# Fitting a nanobody to a DUF722 protein

How does a binder grip a surface where oily side chains sit among charged ones? It has to cover the nonpolar groups while leaving the polar ones a partner or access to water. That is the problem posed by a patch of helices and loops on the DUF722 domain-containing protein of *Leuconostoc citreum*.

Target sequence: MSDRIDKLLTDYYSGVVEMEIAMRKADLKFPVTRDENIGGGKPVNKQSRSLDDILIREDEDTVLNELTAITRRYERLKTLISTFTPEYNQIASLRYNRRRGKHTWVHISLLLHLDEKTCRARLSELKKAISDKNNLF

Starting nanobody: EVQLVESGGGLVQAGGSLRLFCAASGFSVSAYNMAWLRQAPGKRREWVALIQPDGNPNYADSVKDRFTISRDNAKNTVSLQMNSLKPEDTAIYFCARMEPGGGMLWGQGTQVTVSS

Folding the sequences together gives this model.
């Protein structure tokens, strides 16, 4: 079982990927400001910072590339998961939202009224589908 | 009106601890993914900790095992316990609510400064 796939699913079900997307969108709307917050006064006049303007544009290109890549991977994973019946999503959501105690295989089987072997098999099938498309994730 | 107000920031020595608080109004903190973000001078904002409606937390690798996010539904607050603080933890810390559709709202922030 690949650590990469476990992390992918953990980030997906924990809301971390959605958080990363939201952060990159915020970075595009409110780019990193240089020195203007240190003065404690009004924002710096941007028209007097031609070198800073160049640096800001480079940062925006980087953030846009990161946002595009993260969003594409998120949508691809979401689409892949949607091709399975809802119980696959339920099993994975319970397994990867929590790494301690309450969502052991025993707990998942009790919550979903499925035996443990079925729960493990469903998750294994989902992970194999992800692995088979590894270049897309 | 939705509001997020951060408090508890201050100056602390490296190795010390600090607890931040976020008072929310206009919505229930238990209904949304709630997060702590931080922004150091000259750096992009980064997420620090996330807590889902079911109470499951998640942490950025840089703070895992040192920071703990928690929620008090009765007081409608979210808090961040920060232990073993390092100078690189110096930042403005923001409490955030994840929006449906991928946006977020955040407060004015509270300054945390860790001296060496």
């Amino acid at each position: 079982m690949s650590d990469r796939i476990d992390k992918l699913l953990t980030d997906y079900y924990s809301g971390v990927v959605e958080m990363e997307i939201a952060m990159r969108k915020a970075d595009l709307k409110f780019p990193v400001t240089r020195d203007e917050n240190i003065g404690g006064g009004k924002p710096v006049n941007k028209q007097s910072r031609s070198l800073d303007d160049i640096l800001i544009r480079e940062d925006e290109d980087t953030v846009l590339n990161e946002l595009t890549a993260i969003t594409r991977r998120y949508e691809r994973l979401k689409t892949l998961i949607s091709t399975f019946t809802p119980e696959y999503n339920q099993i994975a959501s319970l397994r990867y939202n929590r790494r301690r105690g309450k969502h052991t295989w025993v707990h998942i089987s009790l919550l979903l009224h499925l035996d443990e072997k079925t729960c493990r098999a469903r998750l294994s099938e989902l992970k194999k589908a992800i692995s088979d498309k590894n270049n897309l994730f | 009106e939705v509001q997020l107000v951060e408090s508890g920031g201050g100056l602390v020595q490296a190795g010390g601890s600090l607890r931040l608080f976020c008072a929310a109004s206009g919505f229930s903190v238990s209904a949304y993914n709630m997060a702590w973000l931080r922004q150091a001078p000259g750096k992009r904002r980064e997420w620090v900790a996330l807590i889902q409606p079911d109470g499951n937390p998640n942490y950025a690798d840089s703070v895992k095992d040192r920071f703990t996010i928690s929620r008090d539904n009765a007081k409608n607050t979210v808090s961040l316990q920060m232990n073993s603080l390092k100078p690189e933890d110096t930042a403005i810390y923001f409490c955030a609510r994840m929006e449906p559709g991928g946006g977020m709202l955040w407060g004015q922030g509270t300054q945390v400064t860790v001296s060496s």

All structures and outcomes here are computed predictions, untested by experiment. Numbering runs sequentially along each chain, not by an antibody scheme. Every change is in the binder, and each variant is compared with the parent sequence, the best design up to that point.

## D54R

D54, in the binder's CDR2 loop, grazes target N97. If we swap in D54R, does the binder hold on any differently?

Result: Not really; predicted binding is about the same, and the parent sequence stays. R54 makes a backbone hydrogen bond to target R99, but the neighboring positive charges may cancel any benefit.

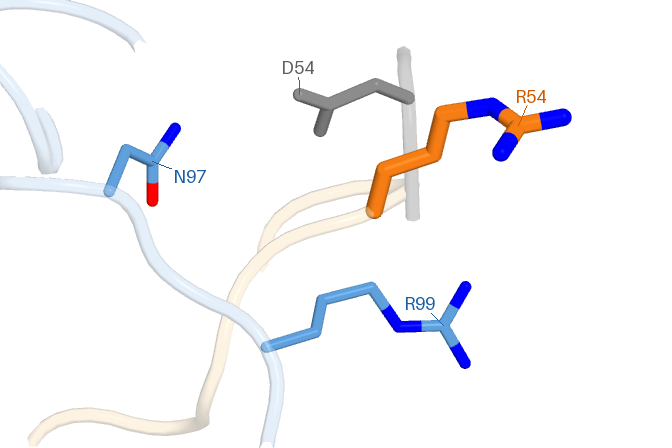
D54R, with the old side chain gray, the new one orange, and target N97 and R99 blue. The close-ups each come from a single predicted structure, whose polar contacts are dashed; the text goes by what most predictions agree on, which may be fewer bonds.

## N58Q

N58 in CDR2 rests against target V16. Does N58Q improve the fit?

Result: Yes, predicted binding improves, and N58Q joins the parent sequence. The pose shifts, and Q58 meets target S14 as well as V16, probably helped by its extra methylene.

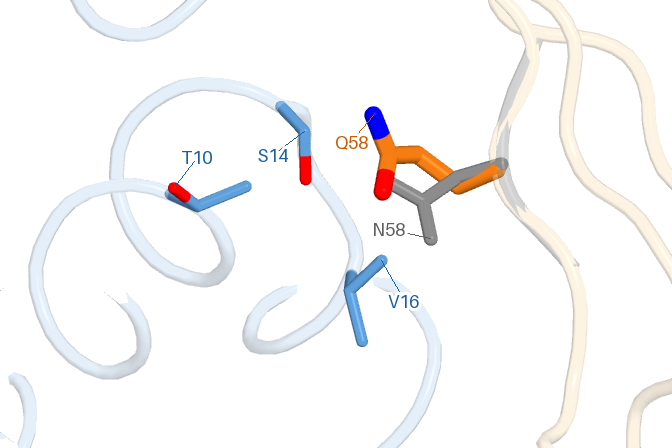
N58Q near target T10, S14 and V16, with the old binder laid onto the new pose.

## G55A and G102I

G55 in CDR2 has no steady contact, while G102 in CDR3 skims target A22 and K25. Would dropping this variant mean missing a better binder?

Result: No, it is predicted to bind about as well, and is set aside. A55 brushes target N97, R98 and R99, and I102 lies against target E18, I21, A22 and Y74. The pose moves and binder M98 loses target E18, possibly offsetting the added packing.

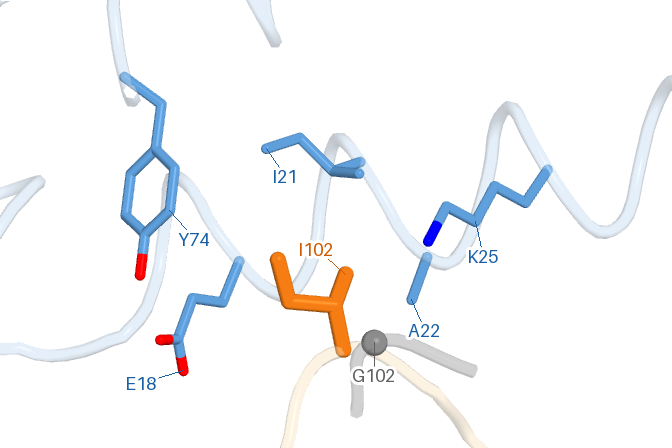
G102I with target E18, I21, A22, K25 and Y74.

## L50G and Q52G

In CDR2, L50 covers target G15, V16 and M19, while Q52 hydrogen-bonds to target N97 and the backbone of Y13 and S14. Is binding worse or better with glycine at both positions?

Result: Far worse in the prediction, with no reliable pose. Glycine removes both side chains and probably loosens the loop, though neither change is tested alone.

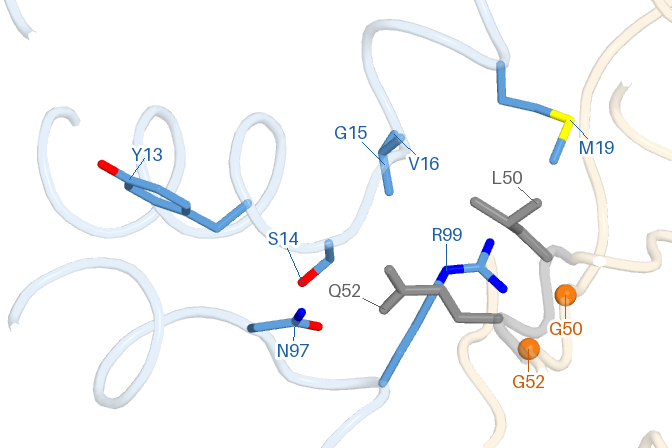
L50G and Q52G with target Y13 through V16, M19, N97 and R99.

## L50I and G101L

Binder L50 sits on target G15, V16 and M19, and G101 in CDR3 just reaches target K25. Does this variant hold on any differently?

Result: Yes, its predicted hold weakens. In a shifted pose, I50 keeps only target M19, and L101 finds no lasting partner. Isoleucine branches closer to the backbone than leucine, which may fit this patch poorly.

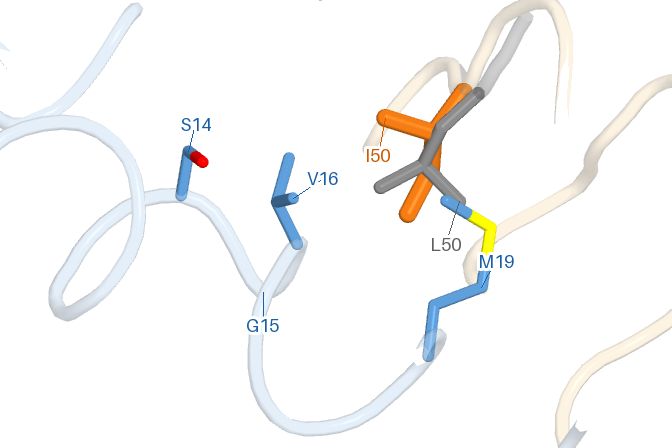
L50I with target S14, G15, V16 and M19.

## L50Y

Here tyrosine replaces the leucine that covers target G15, V16 and M19. Does L50Y improve complementarity?

Result: No, predicted binding worsens sharply, and no dependable pose emerges. The rigid ring and its hydroxyl may be too bulky for the space leucine fills.

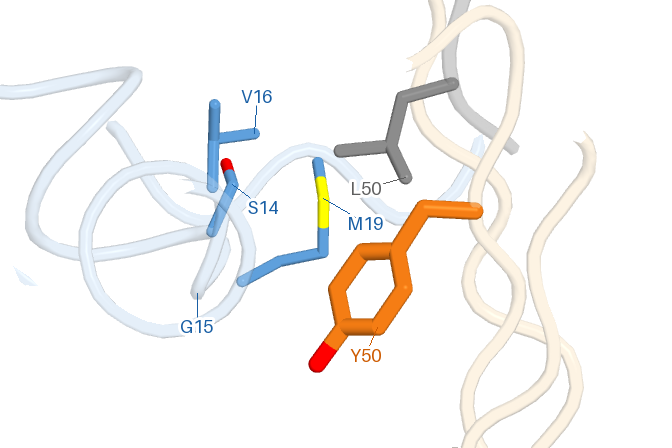
L50Y with target S14, G15, V16 and M19.

## Q52R

Binder Q52 hydrogen-bonds to target Y13, S14 and N97. Would leaving out Q52R cost us a better binder?

Result: No, predicted binding falls steeply. The pose shifts, and R52 touches target S14 without any of those bonds. Glutamine's amide both donates and accepts hydrogen bonds, a role the longer, charged arginine probably cannot fill.

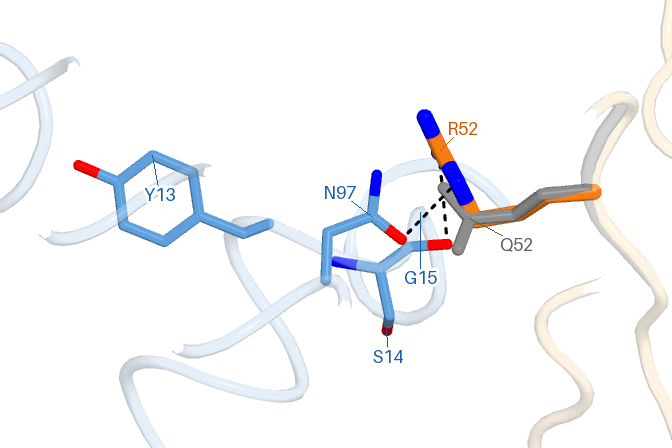
Q52R with target Y13, S14, G15 and N97.

## D54N and M104V

Binder D54 brushes target R99, and M104 in CDR3 lies against target A22 and M23. Is binding worse or better with this pair?

Result: Much worse, as modelled, and the binder cannot be placed reliably. Valine may be too short to reach the helix, but D54N could also contribute.

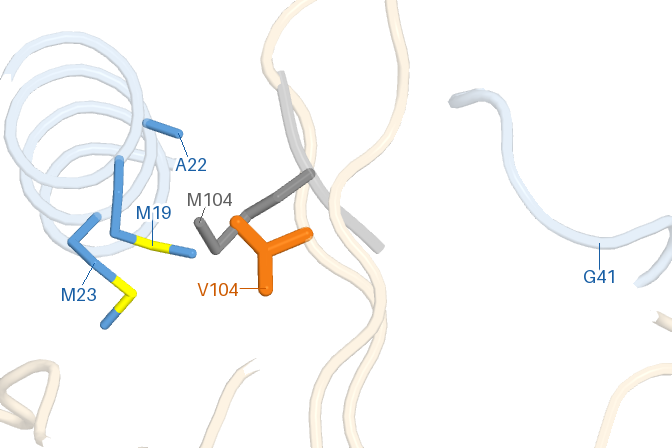
M104V with target M19, A22, M23 and G41.

## D54R and P57G

In CDR2, D54 lightly touches target R99, and P57 has no steady contact. Does swapping both alter the binder's hold?

Result: Yes, the predicted hold is far weaker. The pose moves, R54 only grazes target R100, and binder Q52 loses its bond to target N97. D54R alone is neutral in the starting sequence, so the loss of proline's stiffness is the likelier cause.

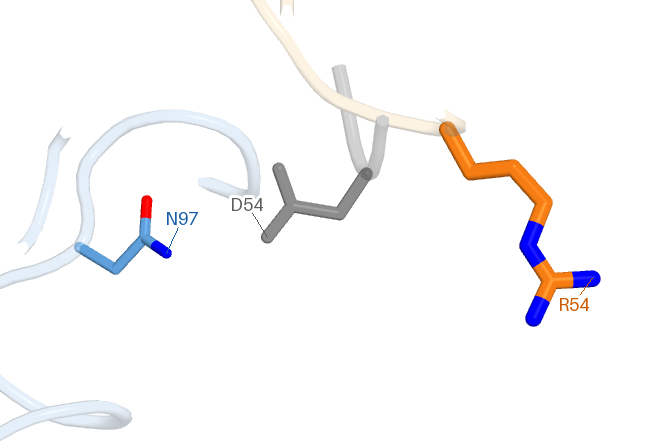
D54R with target N97.

## G102M and G103S

Both CDR3 glycines skim target A22, and G102 also reaches target K25. Do these changes improve the fit?

Result: Yes, predicted binding improves, and both enter the parent sequence. In a shifted pose, M102 settles against target E18, I21 and Y74, while S103 only brushes A22. Binder M98 loses target E18. The new packing may help, but similar contacts bring no gain with G55A and G102I, so serine may matter too.

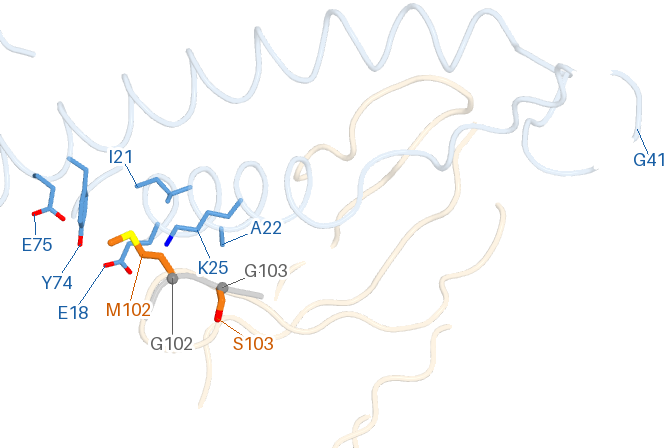
G102M and G103S with target E18, I21, A22, K25, G41, Y74 and E75.

## L50I and D54K

Binder L50 covers target G15, V16 and M19, and D54 now has a backbone hydrogen bond to target R99. Would dropping this variant mean missing a better binder?

Result: No, predicted binding declines greatly. I50 again keeps only target M19, and K54 loses steady contact. As the pose shifts, binder Q52 leaves target S14, and a new salt bridge from binder R45 to target D27 apparently cannot compensate.

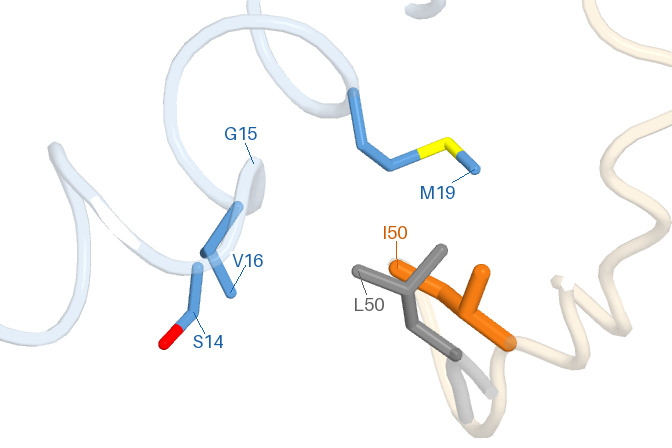
L50I with target S14, G15, V16 and M19.

## D54S

Binder D54 has a backbone hydrogen bond to target R99. Is binding worse or better with serine?

Result: Neither; predicted binding is essentially unchanged, and D54 stays. S54 makes the same bond, suggesting that this contact needs no negative charge.

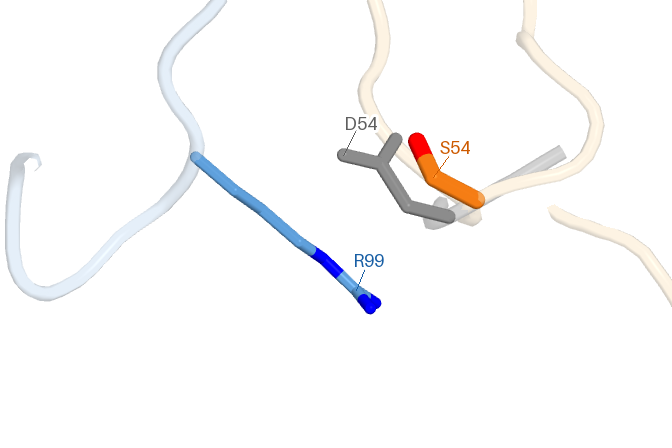
D54S with target R99.

## G55Q and S103D

Binder G55 grazes target R99, and S103 grazes target A22. Does this variant hold on any differently?

Result: Yes, it is predicted to hold less well. Q55 leans on target N97 and R98, and D103 brushes target A22 and K29. Binder N56 trades its bond to target N97 for a backbone bond to R98, and binder D54 loses its bond to target R99. Either this rearrangement or the added charge could be responsible.

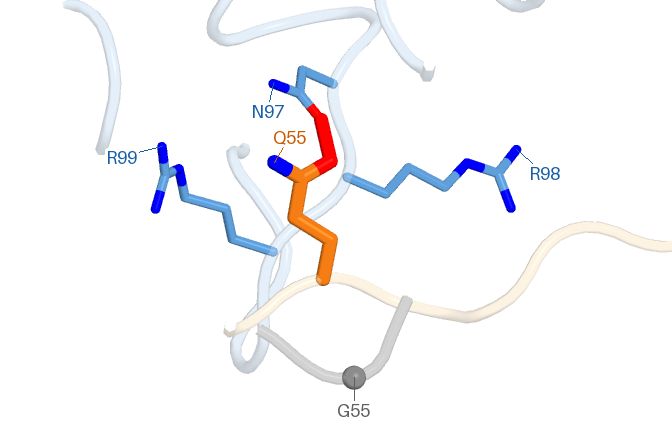
G55Q with target N97, R98 and R99.

## N56Y and M102Q

N56 in CDR2 hydrogen-bonds to target N97 and rests on R99, while binder M102 meets target E18, I21 and Y74. Does this pair improve complementarity?

Result: No, predicted binding is far worse. In a shifted pose, Y56 lies against target R98, and Q102 retains only target I21. Tyrosine may disturb the loop's hydrogen bonds, and polar glutamine may cover the helix less well.

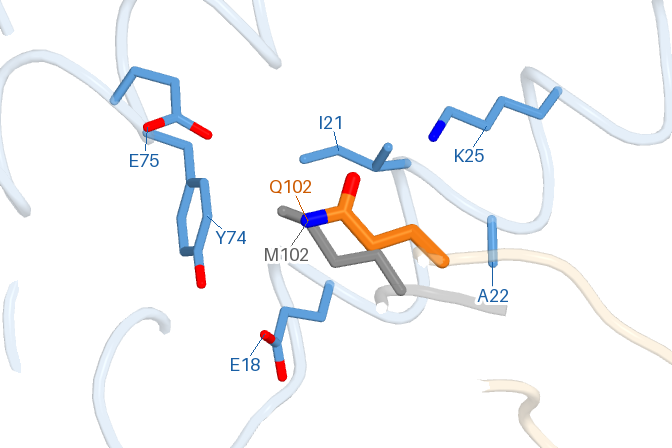
M102Q with target E18, I21, A22, K25, Y74 and E75.

## N33H and M102I

N33 in CDR1 just reaches target S14 and G15, and binder M102 lies on target E18, I21 and Y74. Would leaving this variant out cost us a better binder?

Result: Yes, it is predicted to bind better and becomes the parent sequence. H33 hydrogen-bonds to the backbone of target S14, a bond that binder Q52 gives up. I102 keeps methionine's partners, adding target A22 and a backbone hydrogen bond to K25. Either change could supply the gain.

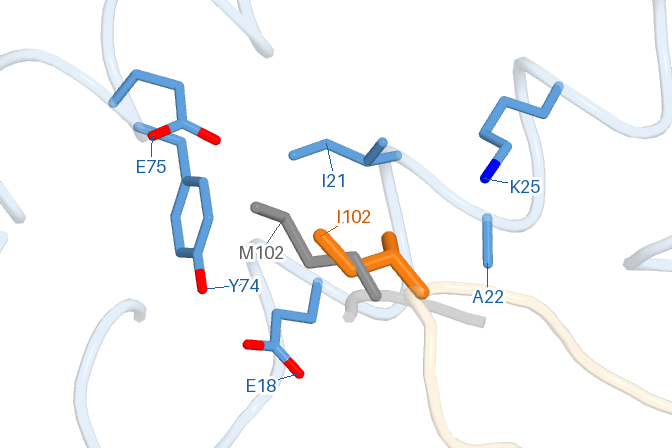
M102I with target E18, I21, A22, K25, Y74 and E75.

## D54E and G55V

Binder D54 rests on target R99 and has a backbone hydrogen bond to it, while G55 only brushes it. Is binding worse or better with this pair?

Result: Far worse, by prediction. E54 forms a salt bridge with target R99, and V55 meets target R98. However, the pose shifts, and binder H33 and Q52 lose their respective bonds to target S14 and N97. These losses may outweigh the gains, even though Q52 regains its S14 bond.

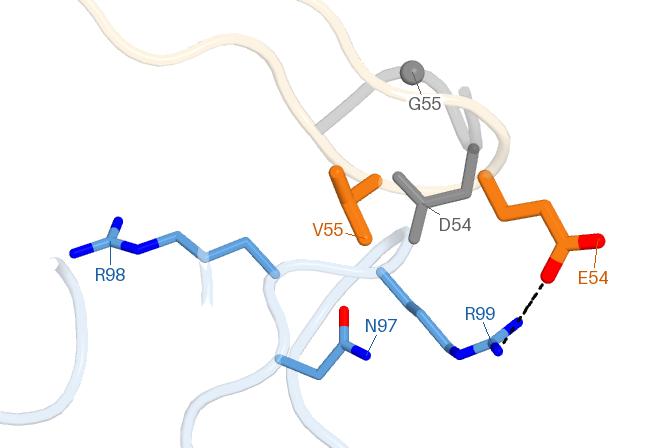
D54E and G55V with target N97, R98 and R99.

## What does this target want from a binder?

The best design carries N33H, N58Q, G102I and G103S. It is predicted to bind far better than the start, with a confidently modelled interface.

Final sequence: EVQLVESGGGLVQAGGSLRLFCAASGFSVSAYHMAWLRQAPGKRREWVALIQPDGNPQYADSVKDRFTISRDNAKNTVSLQMNSLKPEDTAIYFCARMEPGISMLWGQGTQVTVSS

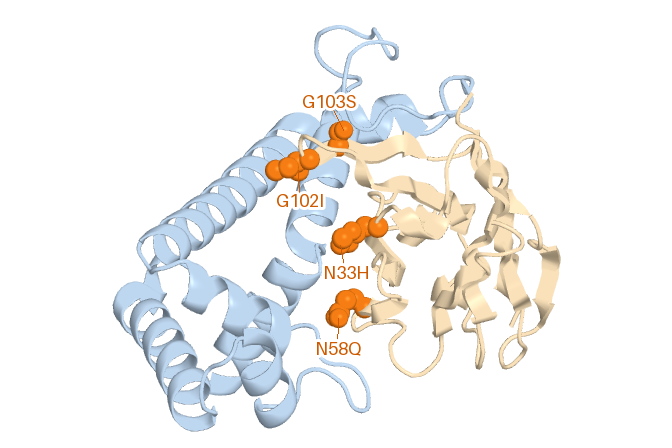
The final complex, with the target pale blue, the binder pale orange, and side chains that differ from the start as orange spheres.

The predictions favor nonpolar cover for target V16, M19, A22 and M23, supplied by binder L50 and M104 along with the untested L37, W47 and M98. Beside that core, they favor isoleucine or methionine at binder position 102 against target I21 and Y74, though the gains appear only alongside other changes.

Around target S14 and N97, they favor polar binder side chains: glutamine at 52 and 58, with histidine at 33 in the best design. Binder position 54 tolerates serine or arginine as single changes.

The predictions argue against glycine, isoleucine or tyrosine at binder position 50 and arginine at 52. Paired changes also suggest caution about shortening binder M104 or reshaping CDR2 at G55, N56 and P57, where new contacts can come at the expense of existing hydrogen bonds.